Student: How does this starting antibody Fv sit on its target, a PemK/MazF family toxin from a Bacteroidota type II toxin-antitoxin system?

Target: MALYQQGDIVAVLFPFTDISQSKKRPAIVISNDLVNQTGDYLLIQITSQVKTDHLSIAIDQSDFIGSPLPLRSFVRIHKIFLLNESLISNRVTSLKPVFLTSLTTQLQKLIS

Starting design: VH: EVKLHQSGAELVNPGASVKISCKAPGYTFTSGLIEWVKQRPGHGLEWIGEIVPALGLTNYNEKFKDKATFTADTSSNTAYMQLSSLTSDDSAVYYCAKRQGLYWGQGTTVTVSS VL: DIELTQSPSSMYASLGERVTITCKASQDVPYVANWFQQKPGKSPKTLIYHTDKLKDGVPSRFSGSGSGQDYSLIISSLEFEDMGIYYCLQESLGTNTFGGGTKLELK

The predicted pose of the binder on its target:
Amino acid sequence: MALYQQGDIVAVLFPFTDISQSKKRPAIVISNDLVNQTGDYLLIQITSQVKTDHLSIAIDQSDFIGSPLPLRSFVRIHKIFLLNESLISNRVTSLKPVFLTSLTTQLQKLIS
Amino acid sequence: EVKLHQSGAELVNPGASVKISCKAPGYTFTSGLIEWVKQRPGHGLEWIGEIVPALGLTNYNEKFKDKATFTADTSSNTAYMQLSSLTSDDSAVYYCAKRQGLYWGQGTTVTVSS
Amino acid sequence: DIELTQSPSSMYASLGERVTITCKASQDVPYVANWFQQKPGKSPKTLIYHTDKLKDGVPSRFSGSGSGQDYSLIISSLEFEDMGIYYCLQESLGTNTFGGGTKLELK
């Protein structure tokens, strides 16, 4: 049984620019159970930074199941990455299915 | 049932250091983070922090940042927590855990002599 | 840091009673609640993860719920084996924190 499911927002420990201590960063689980059952997850980056390259989708407060993230957040739709559950600290919140459908539609356009 | 195996009880002097080990089966050790938890009598449970064993990435509770140091050795499937500059407030049972508490070690009692 | 106020700190209940233990966060931030049971001399044991998901092997009389700042563990019909101390844990983008515990004793 997979620990996380599609639409979950998870906290990920990344080795970032800086030195000794990693910080938790949010990411969206976009993979379904075929992938998630392996313990690997396809994730997509969330940022609070506004970008002008038209590769961001805003996440509204109404898009969350549960509490929203504390800062206005954007999905970076080209920043897809694979991580094993060993780098995922915990689930934080999740997104409504209708938002996930919209997101996956946009992702398909990037590779079609 | 998967169990994490911790090192035995420690009786130590104030000001000294102690290193607690936590061993897991290899297929479990690199699968997920290892968390460390403190339990003093009458104080409940405190989260100390976590480590990614494969990469050595750490995330400490700020309260313990200068007290605890995590390391991991993937060749022996063992994680370690070192506690430094020990005081009586460090006397506690310490647990390691994996996958958000799905697996727990049996605990290691540390007693700092007064 | 997010503080968790767990209520009650202790209680007595009879076999077959419905028991509710609550955990209230100091801030309205995204997080999930996990619930643990600890028996004397034993390690904690996970009952509920991700707020409302029952760990495999845990009896179905246990359930979890909540959102925002308010979270609950419910035992639908108390059994003798349910005696012990219960803890909540919040997990967020910051530091994880435990509630203070609830000692559950049978009448």
């Amino acid at each position: 049984m997979a620990l996380y499911q599609q639409g979950d927002i998870v906290a990920v420990l990344f080795p970032f620019t800086d030195i000794s201590q990693s910080k938790k960063r949010p990411a969206i689980v976009i993979s379904n159970d075929l992938v998630n059952q392996t313990g690997d997850y396809l994730l997509i980056q969330i940022t609070s930074q506004v970008k002008t390259d038209h590769l961001s989708i805003a996440i509204d407060q109404s898009d969350f199941i549960g509490s929203p993230l504390p800062l206005r957040s954007f999905v970076r739709i080209h920043k897809i990455f694979l991580l094993n559950e060993s780098l995922i600290s915990n689930r934080v919140t999740s997104l409504k299915p209708v938002f996930l459908t919209s997101l996956t539609t946009q992702l398909q356009k990037l590779i079609s | 049932e998967v169990k994490l195996h911790q090192s035995g009880a420690e009786l130590v002097n104030p000001g000294a250091s102690v290193k607690i080990s936590c061993k897991a089966p290899g297929y479990t050790f690199t699968s997920g983070l290892i968390e460390w938890v403190k339990q003093r009598p009458g104080h409940g449970l405190e989260w100390i922090g976590e480590i990614v064993p494969a990469l050595g990435l750490t995330n400490y509770n700020e309260k313990f940042k200068d007290k605890a140091t995590f390391t991991a050795d993937t060749s022996s499937n063992t994680a370690y927590m070192q506690l430094s500059s020990l005081t009586s407030d460090d006397s506690a049972v310490y647990y390691c855990a994996k996958r958000q508490g799905l697996y727990w070690g049996q605990g290691t009692t540390v007693t700092v002599s007064s | 840091d997010i503080e968790l106020t767990q209520s009650p700190s202790s209680m007595y209940a009879s076999l077959g009673e419905r028991v509710t233990i609550t955990c209230k966060a100091s801030q309205d931030v995204p997080y999930v609640a996990n619930w643990f049971q600890q028996k004397p001399g034993k390690s904690p044991k996970t009952l509920i993860y991700h707020t409302d998901k029952l760990k495999d092997g845990v009896p179905s009389r246990f359930s979890g719920s909540g959102s925002g700042q308010d979270y609950s563990l419910i035992i639908s019909s108390l059994e003798f084996e349910d005696m012990g101390i219960y803890y909540c844990l919040q997990e967020s983008l910051g530091t994880n924190t435990f509630g203070g515990g609830t000692k559950l004793e049978l009448k």

Tutor: Every structure and outcome here is computed, with no experimental confirmation. Numbering runs sequentially along each chain. Heavy Leu33, Val52 and Leu55 cover a hydrophobic patch that includes target Leu13 and Leu87. Light Pro30 rests against the target's Ser67 to Pro70 loop, and light Tyr31 pairs its backbone with that of target Val92. Light Ser92, Gly94 and Asn96 hydrogen bond to target Lys24.

Student: What happens with serine in place of heavy Gly32, phenylalanine in place of light Val29 and tyrosine in place of light Asn96?

Tutor: A large predicted loss. Light Asn96 originally bonds to target Lys24, while the other two positions only graze the target. The variant cannot be placed reliably, so its contacts offer no explanation.

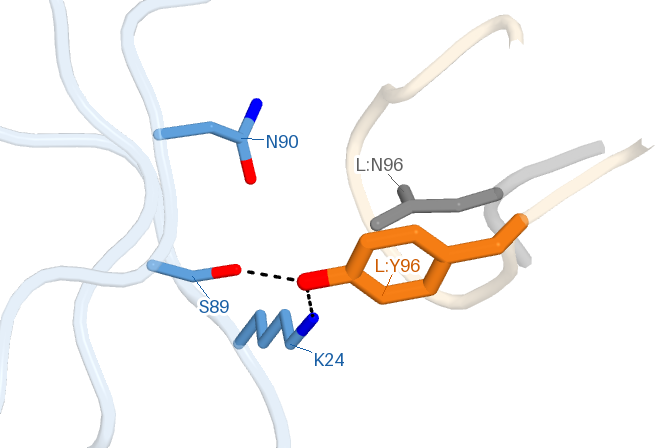
Tyrosine (orange) in place of light Asn96 (gray), with target Lys24, Ser89 and Asn90 (blue). Here and below, any dashes link polar atoms that lie close in one sampled model; only those that persist from model to model count as bonds in the text.

Student: And that same tyrosine, with lysine in place of heavy Ser31 and aspartate in place of light Val32?

Tutor: The modelled interaction gets weaker. Light Asp32 gains a salt bridge to target Arg91, but heavy Lys31 loses serine's hydrogen bond to target Glu85. Light Tyr96 bonds to target Ser89 instead of Lys24, possibly displacing heavy Glu50, which loses that partner.

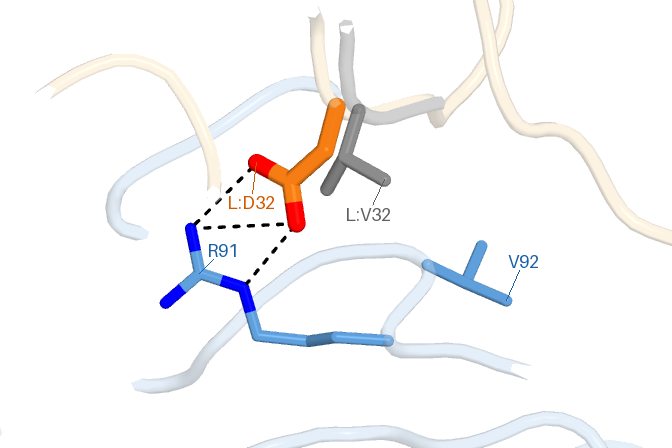
Aspartate in place of light Val32, with target Arg91 and Val92.

Student: What about serine in place of heavy Gly32, phenylalanine in place of light Val29 and isoleucine in place of light Tyr31?

Tutor: A predicted gain, making this the baseline for subsequent trials. Light Phe29 reaches target Pro70, whereas valine only brushes target Ser67. Light Ile31 keeps the backbone bond, and heavy Ser32 stays peripheral. An aromatic ring against proline plausibly helps, though no swap is isolated.

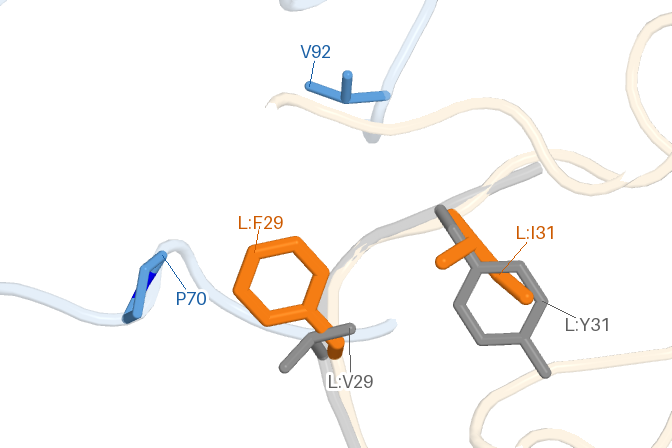
Phenylalanine and isoleucine in place of light Val29 and Tyr31, with target Pro70 and Val92.

Student: Lysine in place of light Pro30?

Tutor: The calculation strongly disfavors it. Proline nestles among target Ser67, Leu69, Pro70 and Thr93. The variant has no dependable placement; a long, charged side chain may fit poorly there.

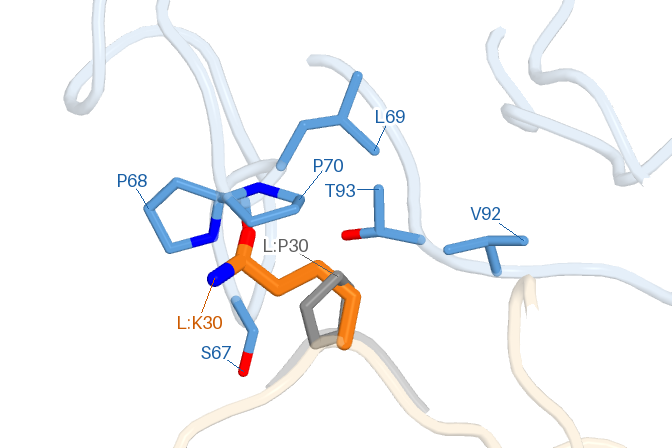
Lysine in place of light Pro30, with target Ser67 to Pro70, Val92 and Thr93.

Student: How does lysine in place of heavy Ser31 fare alone?

Tutor: Essentially no predicted change, so the baseline stays. Serine skims target Asn84 to Ser86; lysine leans on target Asn84 without evident benefit.

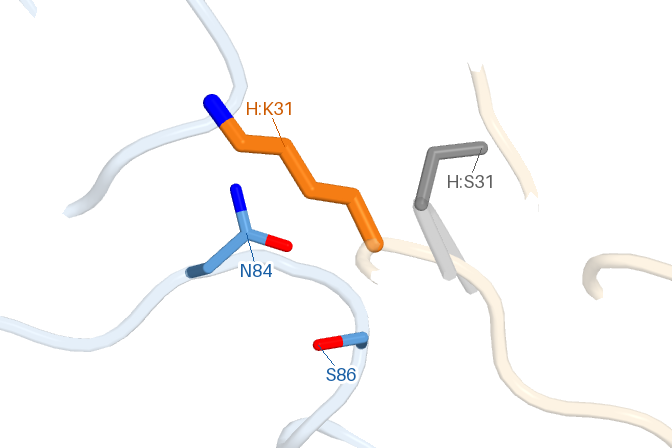
Lysine in place of heavy Ser31, with target Asn84 and Ser86.

Student: Leucine in place of light Ser92?

Tutor: The modelled interaction gets much weaker. Serine's backbone bonds to target Lys24 and Asn90. Extra bulk might disturb that arrangement, but the variant's placement is uncertain.

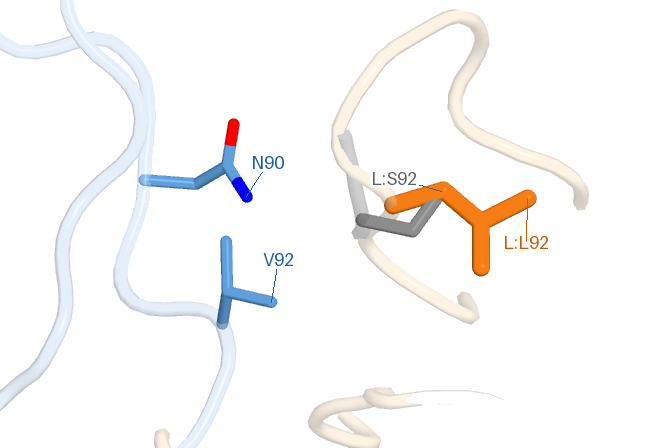
Leucine in place of light Ser92, with target Asn90 and Val92.

Student: And aspartate in place of light Ser92?

Tutor: Another large predicted loss. The backbone bonds survive, and heavy Glu50 even gains a salt bridge to target Lys24, so contacts don't explain it. Both swaps suggest a need for something small and neutral.

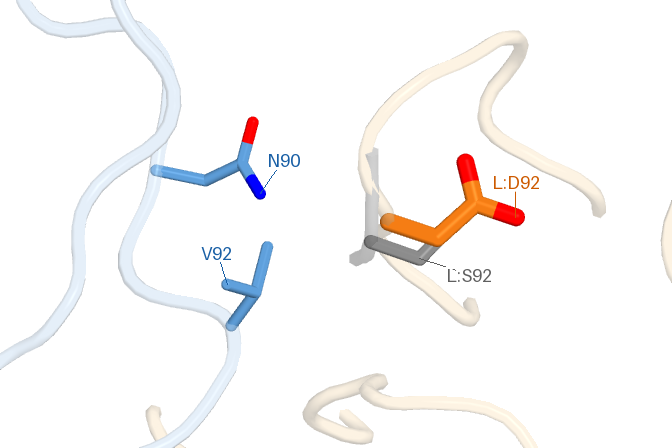
Aspartate in place of light Ser92, with target Asn90 and Val92.

Student: What does methionine in place of light Pro30 do?

Tutor: It is strongly disfavored by the calculation. Methionine touches target Pro68 to Pro70 but gives up target Ser67 and Thr93. Compact shape seems to matter beyond hydrophobicity.

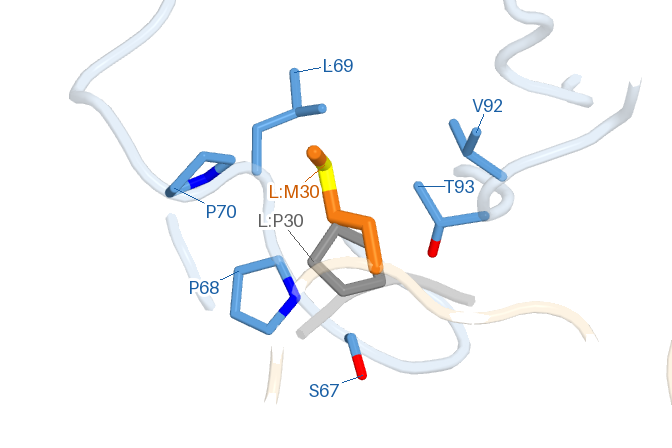
Methionine in place of light Pro30, with target Ser67 to Pro70, Val92 and Thr93.

Student: Methionine in place of heavy Leu55, with tyrosine in place of light Glu91 and aspartate in place of light Asn96?

Tutor: Together they give a large predicted loss. Heavy Met55 adds contact with target Phe14, and light Tyr91 still meets target Asn90. However, light Asp96 loses the bond to target Lys24, and heavy Glu50 its bond to target Ser89. These losses may outweigh the added packing.

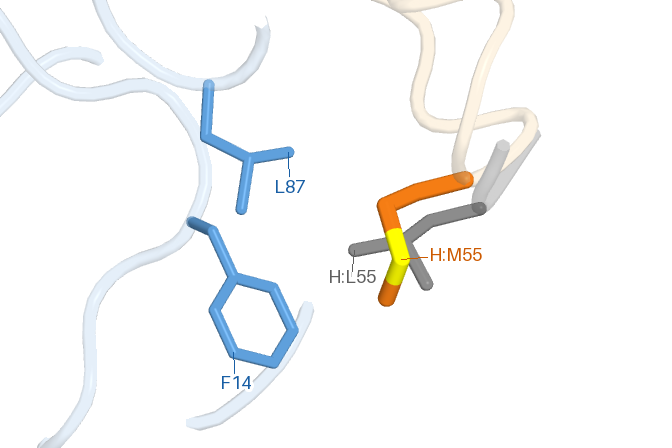
Methionine in place of heavy Leu55, with target Phe14 and Leu87.

Student: How about glutamine in place of heavy Glu50, valine in place of light Pro30 and isoleucine in place of light Val32?

Tutor: The prediction is about level, and none is kept. Heavy Gln50 and light Ile32 preserve their predecessors' contacts. Light Val30 trades target Pro70 for Val92 while holding target Ser67 and Thr93, consistent with compact residues fitting there.

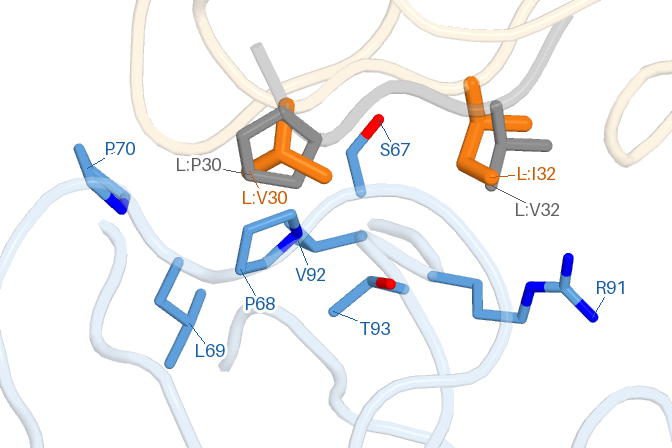
Valine and isoleucine in place of light Pro30 and Val32, with target Ser67 to Pro70 and Arg91 to Thr93.

Student: That isoleucine again, with serine in place of heavy Leu33 and alanine in place of light Asp28?

Tutor: The modelled interaction weakens sharply. Heavy Ser33 loses leucine's packing against target Ser89, and light Ala28 loses aspartate's hydrogen bond to target Ser67. Light Ile32 keeps its contacts, so the shortened side chains are likelier causes.

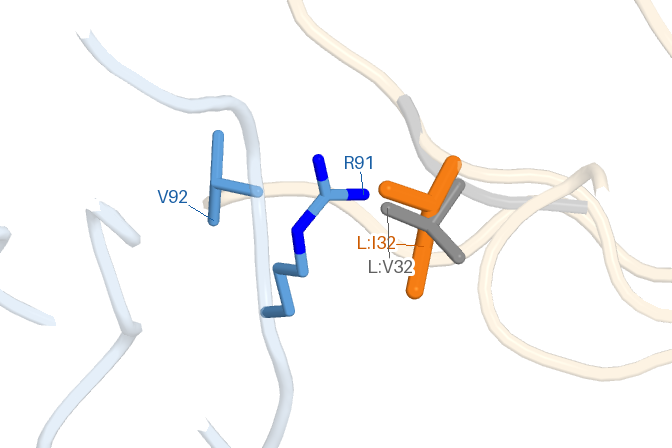
Isoleucine in place of light Val32, with target Arg91 and Val92.

Student: Glutamate in place of heavy Gln100, with aspartates in place of light Pro30 and Tyr49?

Tutor: Strongly disfavored by the calculation. In the baseline, light Pro30 fits the target loop, light Tyr49 touches target Leu3, and heavy Gln100 lacks a steady partner. Charging nonpolar contacts may be costly, but no reliable structure emerges to check.

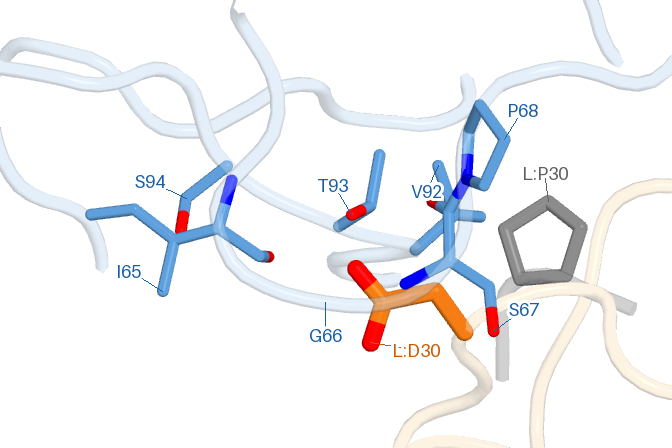
Aspartate in place of light Pro30, overlaid on the baseline's pose, with target Ile65 to Pro68 and Val92 to Ser94.

Student: What of threonine in place of heavy Ser32, asparagine in place of heavy Arg99 and arginine in place of light Glu91?

Tutor: No appreciable predicted change; the baseline stands. Both heavy positions remain marginal, and light Arg91 meets target Asn90 as glutamate does. Gains and losses elsewhere may cancel.

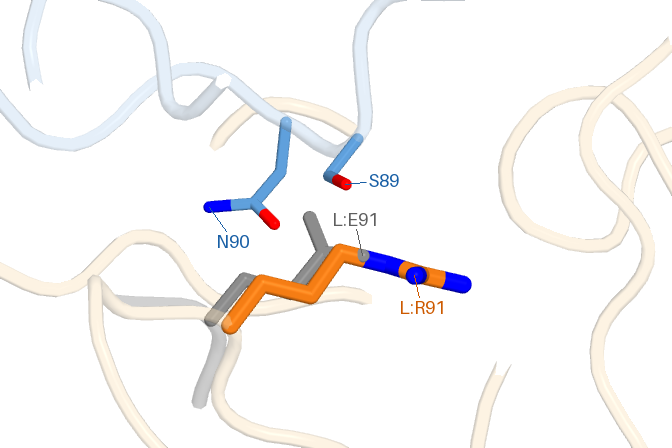
Arginine in place of light Glu91, with target Ser89 and Asn90.

Student: Methionine in place of light Glu91?

Tutor: The modelled interaction gets stronger, and this becomes the baseline. Both residues lie against target Asn90, so contacts don't reveal why. A flexible, uncharged side chain may be easier to bury there.

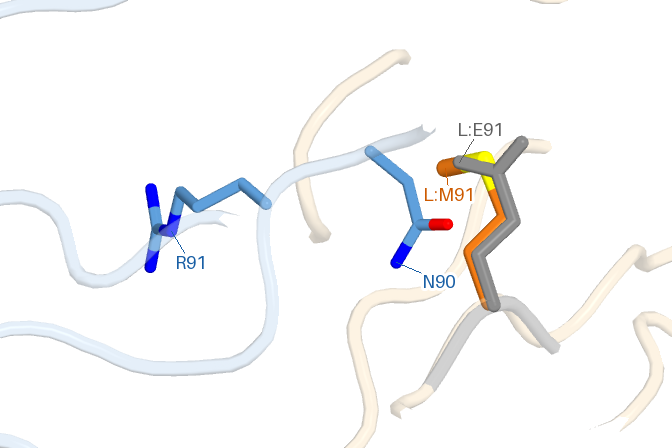
Methionine in place of light Glu91, with target Asn90 and Arg91.

Student: And proline in place of heavy Leu57?

Tutor: A predicted loss. Contact shifts from target Pro15 to Leu13, and heavy Arg99 loses its bond to the backbone of target Met1, although other bonds appear. Proline may constrain the binder's loop unhelpfully.

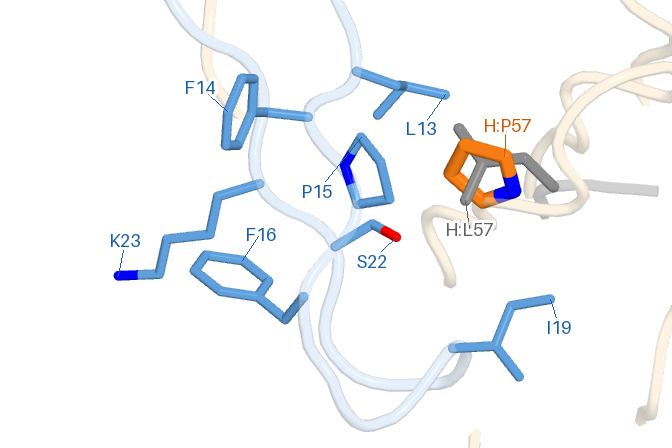
Proline in place of heavy Leu57, with target Leu13 to Phe16, Ile19, Ser22 and Lys23.

Student: Lysine in place of heavy Ser31, phenylalanine in place of heavy Gly101 and aspartate in place of light Val32?

Tutor: This set is favored by the calculation and joins the baseline. Light Asp32 adds a salt bridge to target Arg91, which valine cannot offer, and light Lys53 no longer sits near that like charge. Heavy Lys31 stays peripheral, and heavy Phe101 has no steady target contact. Better charge pairing is plausible, but the trial doesn't isolate it.

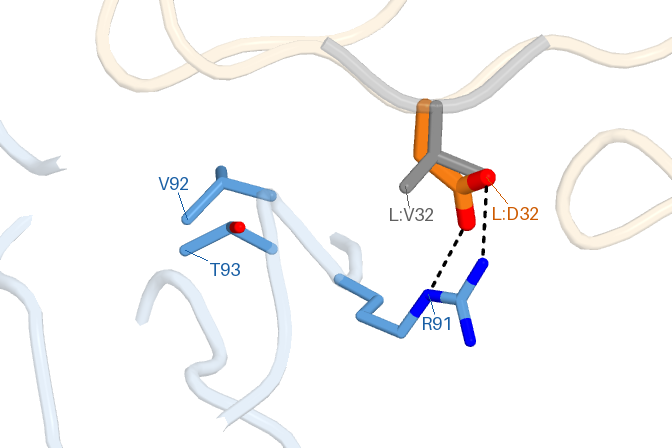
Aspartate in place of light Val32, with target Arg91, Val92 and Thr93.

Student: What about tryptophan in place of heavy Asn59, glycine in place of light Asp32 and serine in place of light Gly94?

Tutor: A large predicted loss. Tryptophan extends contact beyond target Leu13 to target Gln21 through Lys24. Yet the salt bridge to target Arg91 disappears, as do the backbone bonds from light positions 92 and 94. Broader packing apparently cannot replace them.

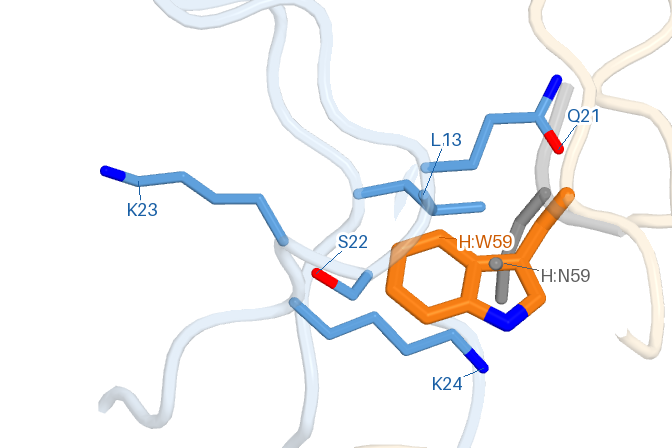
Tryptophan in place of heavy Asn59, with target Leu13 and Gln21 to Lys24.

Student: Which design comes out best overall?

Tutor: This one: VH: EVKLHQSGAELVNPGASVKISCKAPGYTFTKSLIEWVKQRPGHGLEWIGEIVPALGLTNYNEKFKDKATFTADTSSNTAYMQLSSLTSDDSAVYYCAKRQFLYWGQGTTVTVSS VL: DIELTQSPSSMYASLGERVTITCKASQDFPIDANWFQQKPGKSPKTLIYHTDKLKDGVPSRFSGSGSGQDYSLIISSLEFEDMGIYYCLQMSLGTNTFGGGTKLELK

It carries heavy Lys31, Ser32 and Phe101, with light Phe29, Ile31, Asp32 and Met91. It shows a large predicted gain over the start, and its interface is confidently modelled.

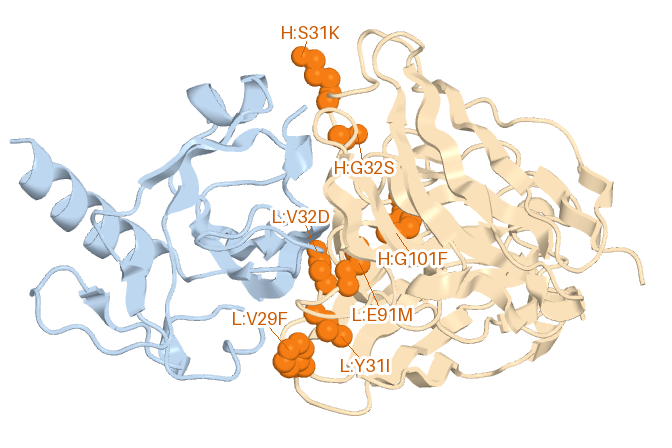
The final complex, with the target pale blue, the binder pale orange and side chains that differ from the start as orange spheres.

Student: So what does this target want from a binder?

Tutor: The predictions favor a compact nonpolar residue at light 30 against the target's Ser67 to Pro70 loop, and methionine at light 91 beside target Asn90. Within combined swaps, they also favor an aromatic at light 29 and an acid at light 32 facing target Arg91.

The modelled interface also rests on light 31 pairing backbones with target Val92, light Ser92, Gly94 and Asn96 bonding to target Lys24, and heavy 50 bonding to target Ser89. Hydrophobic heavy 33, 52 and 55 lie along target Ser86 to Ser89. Avoid long or charged residues at light 30, bulk or acid at light 92, proline at heavy 57, and extra packing that comes at the expense of the hydrogen bonds around target Lys24.